Researcher: The target is an arsenate reductase family protein from Puniceicoccales: MKQEGNYSGETKGIVSLYGKAGCQGNARQVKQLKSAGYVVQFIDLLSRKLEASELTKFTSDRPLHDCVNQRAPLITSGEFDPSTLDEDDLLQAMVENPILIKRPLLFYRGHFACGFDHPLVEQLLGETPPELGCQKHDACNHN

The starting minibinder is: QYFDYYSSEAQRLFRDFIRRARRADVEEIHRLAEELIEELRRMGYSAKDAQKSVLEVLEKELQ

Here is the predicted structure of the unmutated complex.
Amino acid sequence: MKQEGNYSGETKGIVSLYGKAGCQGNARQVKQLKSAGYVVQFIDLLSRKLEASELTKFTSDRPLHDCVNQRAPLITSGEFDPSTLDEDDLLQAMVENPILIKRPLLFYRGHFACGFDHPLVEQLLGETPPELGCQKHDACNHN
Amino acid sequence: QYFDYYSSEAQRLFRDFIRRARRADVEEIHRLAEELIEELRRMGYSAKDAQKSVLEVLEKELQ
Repeated sequence: MKQEGNYSGETKGIVSLYGKAGCQGNARQVKQLKSAGYVVQFIDLLSRKLEASELTKFTSDRPLHDCVNQRAPLITSGEFDPSTLDEDDLLQAMVENPILIKRPLLFYRGHFACGFDHPLVEQLLGETPPELGCQKHDACNHN
Repeated sequence: QYFDYYSSEAQRLFRDFIRRARRADVEEIHRLAEELIEELRRMGYSAKDAQKSVLEVLEKELQ
């Protein structure tokens, strides 16, 4: 049951996933989407340099701060503190330093999303009940 | 390879797609891809083959 039987079993269309080449977490996410029956286009976020107007489409349905990769070396070193910037400046910083962007960015049939925890992903992969303290629900980065 | 399977007319459609998609954003790329798949279906190719070929083009020709 390769596609969980969500629909007729024909391909469910194309998902574009912007990630980091070599990132095992993004590779697992691609695999999950393919197993669910989607055709997945992987795009290297660091090489495909999004403009601010493009990035905003992925981030606009949630606070921009929630679309920041808090594990980026610039942030963990203390060199960059995203909480001190207004949204325009933060957006520009993310455009200039794509490592600051929370991965993956997703596009499917007119729907943009930032993060694998976005409700779009649950819709694509089927429902999973939320659980307090659950082991893999929103951390895509647990091993 | 994927071009050898397709007629000369279909191959032209793939080339037009590649040219247009190279300067397009993700929304336009998806729209162009769905349009290409539908045109290939109207020519008699299966949706599954067309979708696979379009993905291969996206992966190989559009980074």

Modeller: All structures and binding effects here are computed predictions, not measurements.

Researcher: How does the binder with D25Y and A33L compare with the starting design?

Modeller: It is predicted to do far worse. Loop residue D25 forms a salt bridge with target K57, which tyrosine cannot do, and A33 in helix 2 only grazes target I14. The variant has no reliable placement, and either substitution could be responsible.

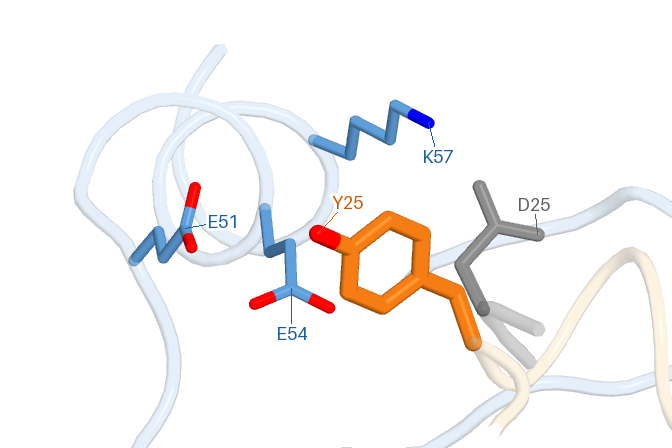
D25Y near target E51, E54 and K57, with the old side chain gray, the new one orange and target residues blue. These views use one predicted model apiece and draw its polar contacts as dashes; the text goes by what most predictions agree on, which may be fewer bonds.

Researcher: Is H30K a gain, a loss or neutral?

Modeller: A large predicted loss. H30, in helix 2, rests against target I14, V15 and F107 and hydrogen-bonds to S16. With lysine, no convincing complex emerges. A long, charged side chain may suit this partly hydrophobic site poorly.

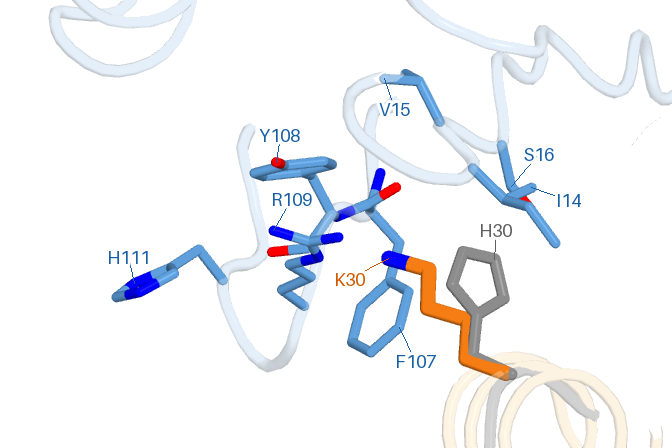
H30K laid onto the parent's pose, near target I14, V15, S16 and F107.

Researcher: Is L58A likely to make the binder stickier?

Modeller: No, likely less sticky. L58, in helix 3, lies against target Q41. Alanine hardly reaches it, presumably losing leucine's close fit.

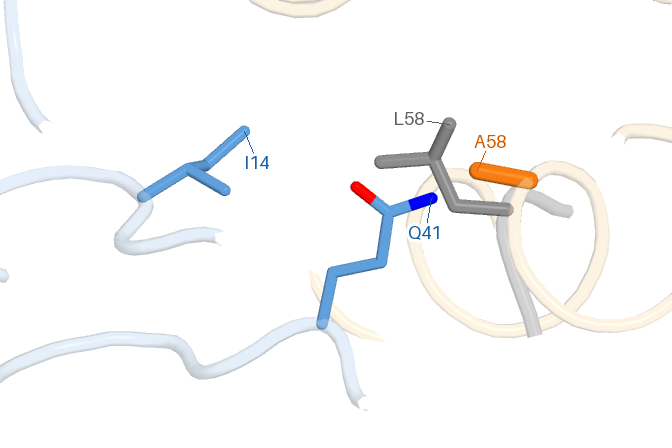
L58A with target I14 and Q41.

Researcher: Any binding penalty from L58Y?

Modeller: Yes, a predicted penalty. Tyrosine keeps the contact with target Q41 and adds a hydrogen bond to it, so the contacts don't explain the loss. Leucine's shape may simply fit better. The starting design remains the parent.

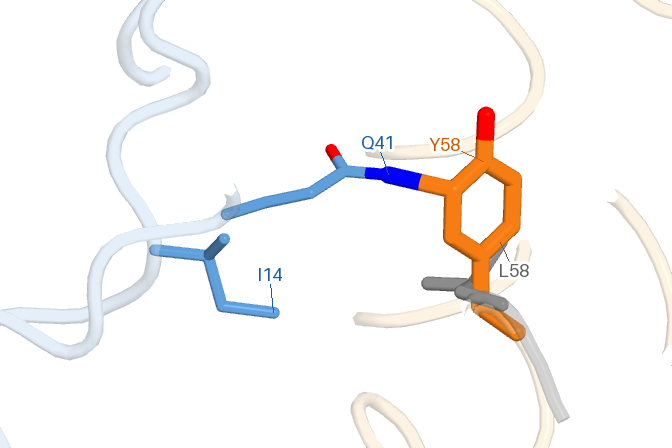
L58Y with target I14 and Q41.

Researcher: How does V26M with H30Q compare with the parent?

Modeller: It probably outperforms it, and both substitutions carry forward. In helix 2, M26 keeps valine's contacts with target F107 and F112 and also reaches F58, a good setting for a flexible hydrophobic chain. Q30 retains the hydrogen bond to target S16 and adds bonds to the backbone of I14, F107 and R109, as an amide can both donate and accept. Binder E34 gains a bond to the target's I14 backbone, while binder D25 and E27 lose their salt bridges to target K57. Neither substitution can be credited alone.

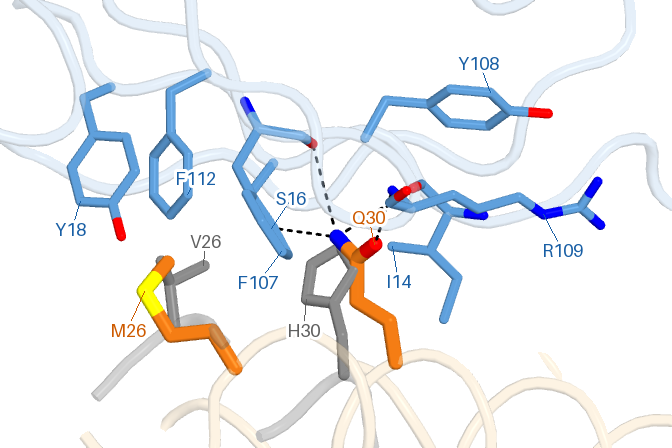
V26M and H30Q with target I14, S16, F107, R109 and F112.

Researcher: Gain, loss or neutral for Q63D?

Modeller: Neutral in the prediction, so it isn't kept. The binder's last residue only brushes target Q41, I43 and R48, and aspartate brushes just R48. This loose end seems to contribute little.

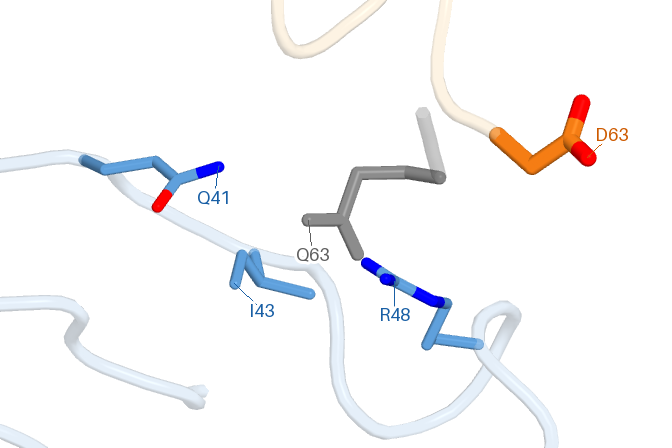
Q63D with target Q41, I43 and R48.

Researcher: Should A47I make it stickier?

Modeller: No, it is expected to bind less well. A47, in helix 3, has no lasting contact with the target, and isoleucine merely skims target E10. Hydrophobic bulk offers little beside an acidic loop residue, though the contacts give no clear cause for the loss.

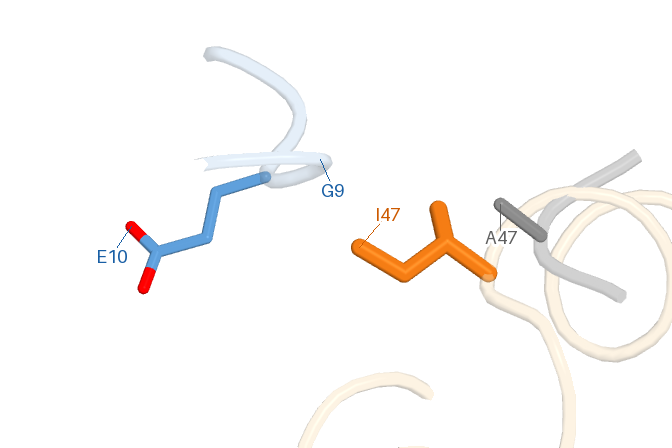
A47I with target G9 and E10.

Researcher: Is there a cost to A47L with Q63M?

Modeller: Yes, a modelled cost. L47 only grazes target Q3 and T11, while M63 settles against target I43, which glutamine just brushed. Both larger residues at binder position 47 accompany losses, which casts suspicion there, but Q63M isn't tested alone.

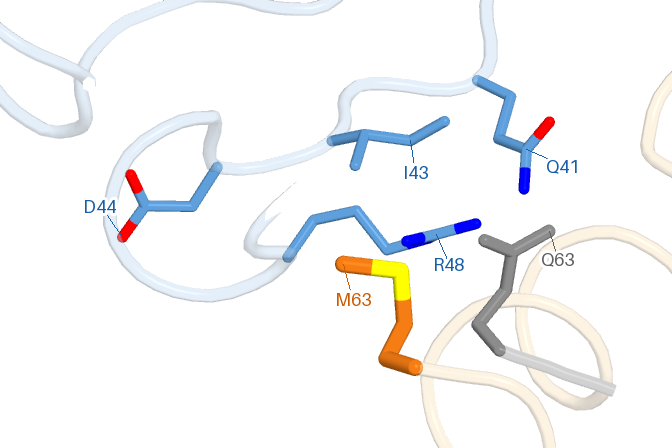
Q63M with target Q41, I43, D44 and R48.

Researcher: How does Q30F with E34N measure up?

Modeller: It probably falls far below the parent, and no dependable pose is found. Phenylalanine cannot make Q30's side-chain hydrogen bonds. E34, a helical turn away, contacts target G13 and I14 and forms a salt bridge with R109, which the shorter, neutral asparagine cannot make. Either change could be decisive.

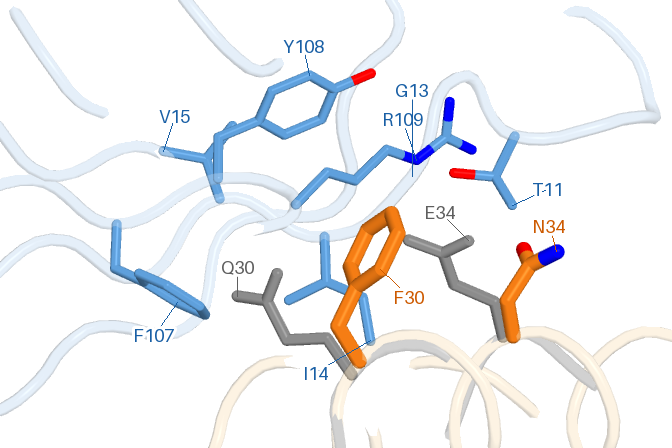
Q30F and E34N laid onto the parent's pose, near target G13, I14, F107 and R109.

Researcher: How would you label Q51G?

Modeller: A predicted gain, and it joins the parent. Q51, in helix 3, leans on target V39, which glycine scarcely contacts. Meanwhile, binder E34 gains packing against target R109, and binder E27 trades target G110 for F112. Removing the side chain may let the helices seat better, even though glycine usually destabilizes a helix.

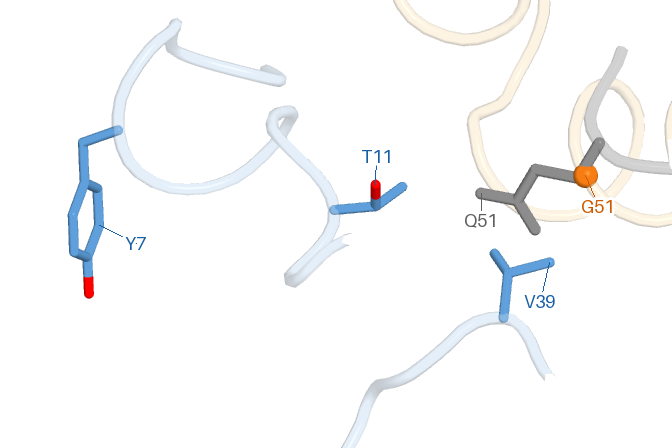
Q51G with target Y7, T11 and V39.

Researcher: Is L55T likely to tighten binding?

Modeller: No, it likely weakens it greatly. L55, in helix 3, covers target strand residues V39, V40 and Q41. The shorter, more polar threonine makes only glancing contact with them, suggesting that this patch needs leucine's hydrophobic reach.

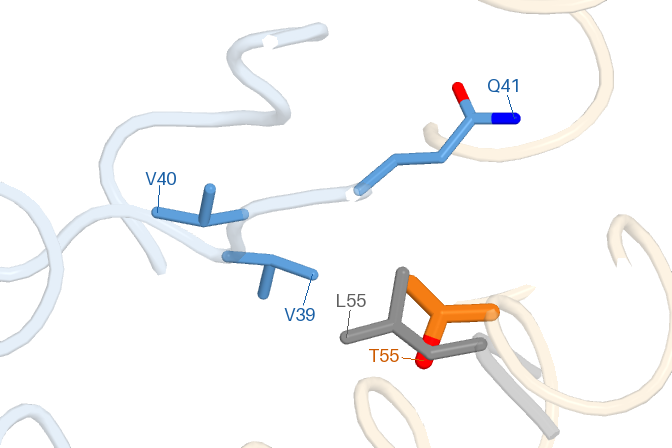
L55T with target V39, V40 and Q41.

Researcher: Any penalty from I37L?

Modeller: None; it's a predicted bonus, and it carries forward. In helix 2, isoleucine contacts target I14 and V39, whereas leucine turns to T11. Neighboring binder E38 gains hydrogen bonds to target Y7 and the T11 backbone, while binder R41 loses one to the target's G9 backbone. Moving the side chain's branch point may let the helix meet this loop more snugly.

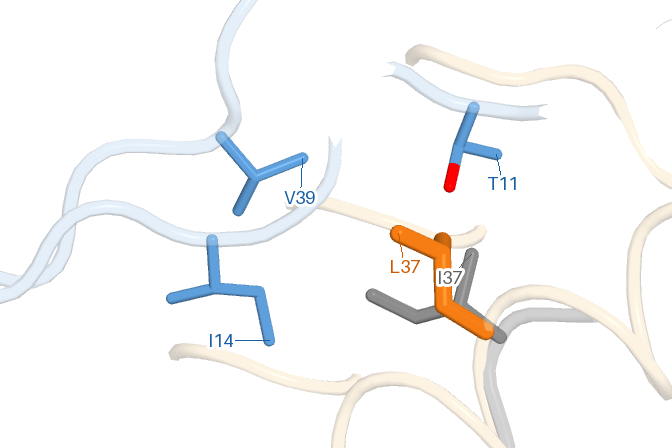
I37L with target T11, I14 and V39.

Researcher: How does A33G with E38A fare against that parent?

Modeller: It probably does far worse. Binder position 33 grazes target I14 either way, but A38 loses glutamate's hydrogen bonds to target Y7 and T11. Binder L37 also leaves T11. The missing bonds are a plausible cause, but glycine could also loosen helix 2, and this variant cannot separate the effects.

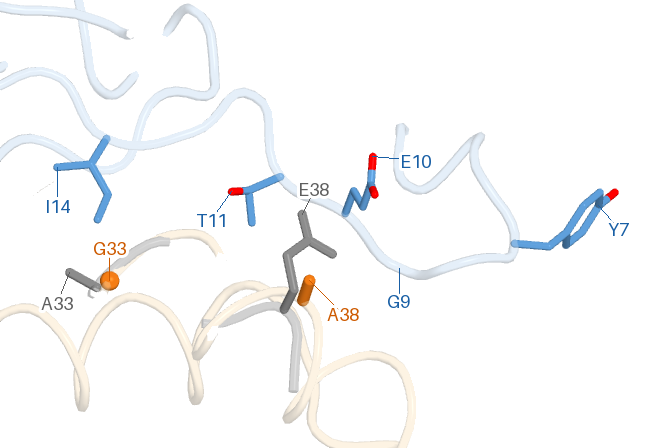
A33G and E38A with target Y7, T11 and I14.

Researcher: Gain, loss or neutral for E34W?

Modeller: A large computed loss. Tryptophan lies against target K12, G13, Y108 and R109, but gives up the R109 salt bridge and the bond to the I14 backbone. The binder shifts, and its E38 loses target Y7. Aromatic bulk apparently cannot replace those polar interactions.

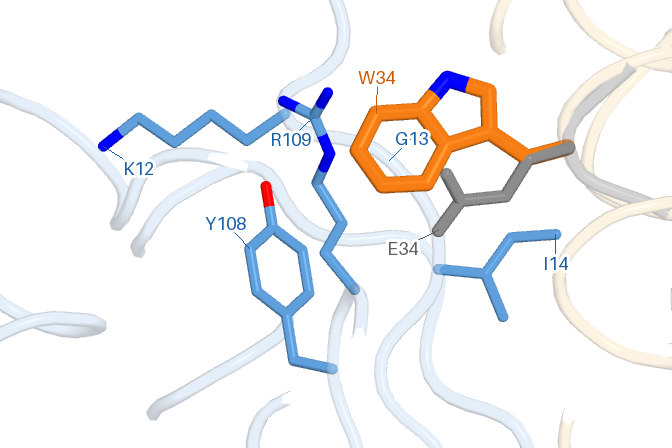
E34W near target K12, G13, I14, Y108 and R109, with the parent laid onto the new pose.

Researcher: Would M26Q make it stickier?

Modeller: No, likely far less sticky. In this parent, M26 nestles against target E54, F58 and F112. Glutamine instead hydrogen-bonds to target S16 and Q41, and binder L37 and E38 lose contacts with the Y7–T11 loop. The phenylalanines seem to need a nonpolar partner.

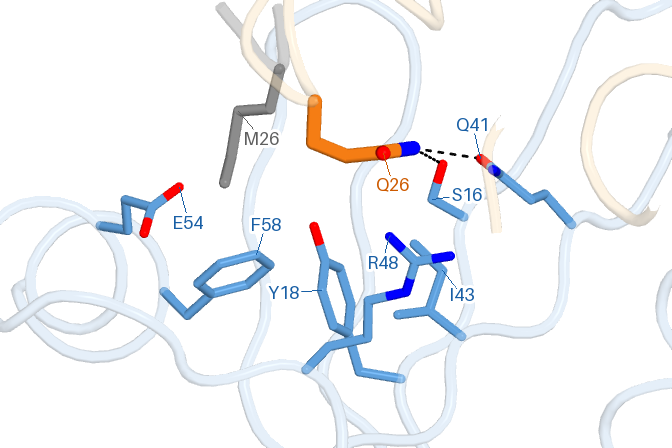
M26Q with target S16, Q41, E54 and F58.

Researcher: Does R42I carry a penalty?

Modeller: Yes, a predicted one. R42, in helix 2, lies against target Y7, while isoleucine makes no lasting contact. Binder E38 also loses its bonds to Y7 and the T11 backbone. Arginine's long chain may help hold that loop in place.

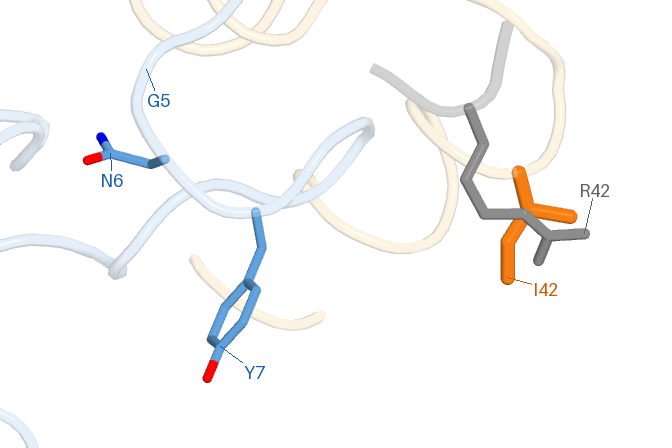
R42I with target G5, N6 and Y7.

Researcher: Which design is best overall?

Modeller: The one carrying V26M, H30Q, I37L and Q51G. It is predicted to bind far better than the start, with a confidently modelled interface: QYFDYYSSEAQRLFRDFIRRARRADMEEIQRLAEELLEELRRMGYSAKDAGKSVLEVLEKELQ

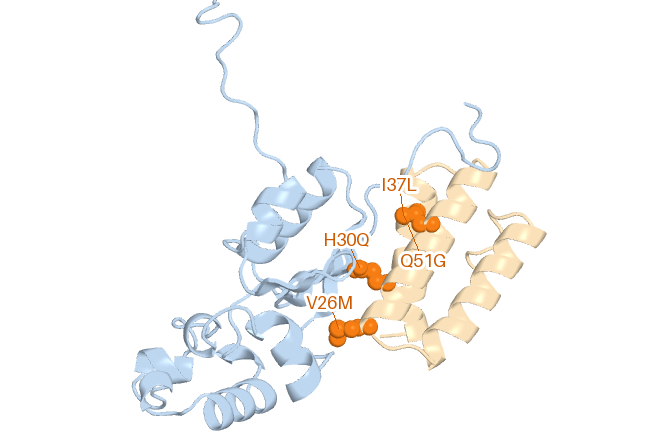
The final complex, with the target pale blue, the binder pale orange and side chains that differ from the start as orange spheres.

Researcher: What does this target want from a binder?

Modeller: The predictions favor an interface carried mainly by helix 2. They favor a flexible hydrophobic residue such as methionine at binder position 26 for target F58 and F112, with E27 alongside pairing with target K57. Position 30 suits a neutral amide that bonds to target S16 and nearby backbone, and position 34 a glutamate for target R109 and the I14 backbone. Binder L37, E38, R41 and R42 meet the target's Y7–T11 loop, combining packing with glutamate's hydrogen bonds.

In helix 3, they favor leucines at 55 and 58 against the target's V39–Q41 strand, with small residues at 47 and 51. They argue against glutamine at 26, lysine at 30, tryptophan at 34, isoleucine at 42, threonine at 55, and alanine or tyrosine at 58. An added hydrogen bond does not guarantee better predicted binding when the side chain it replaces already fits well.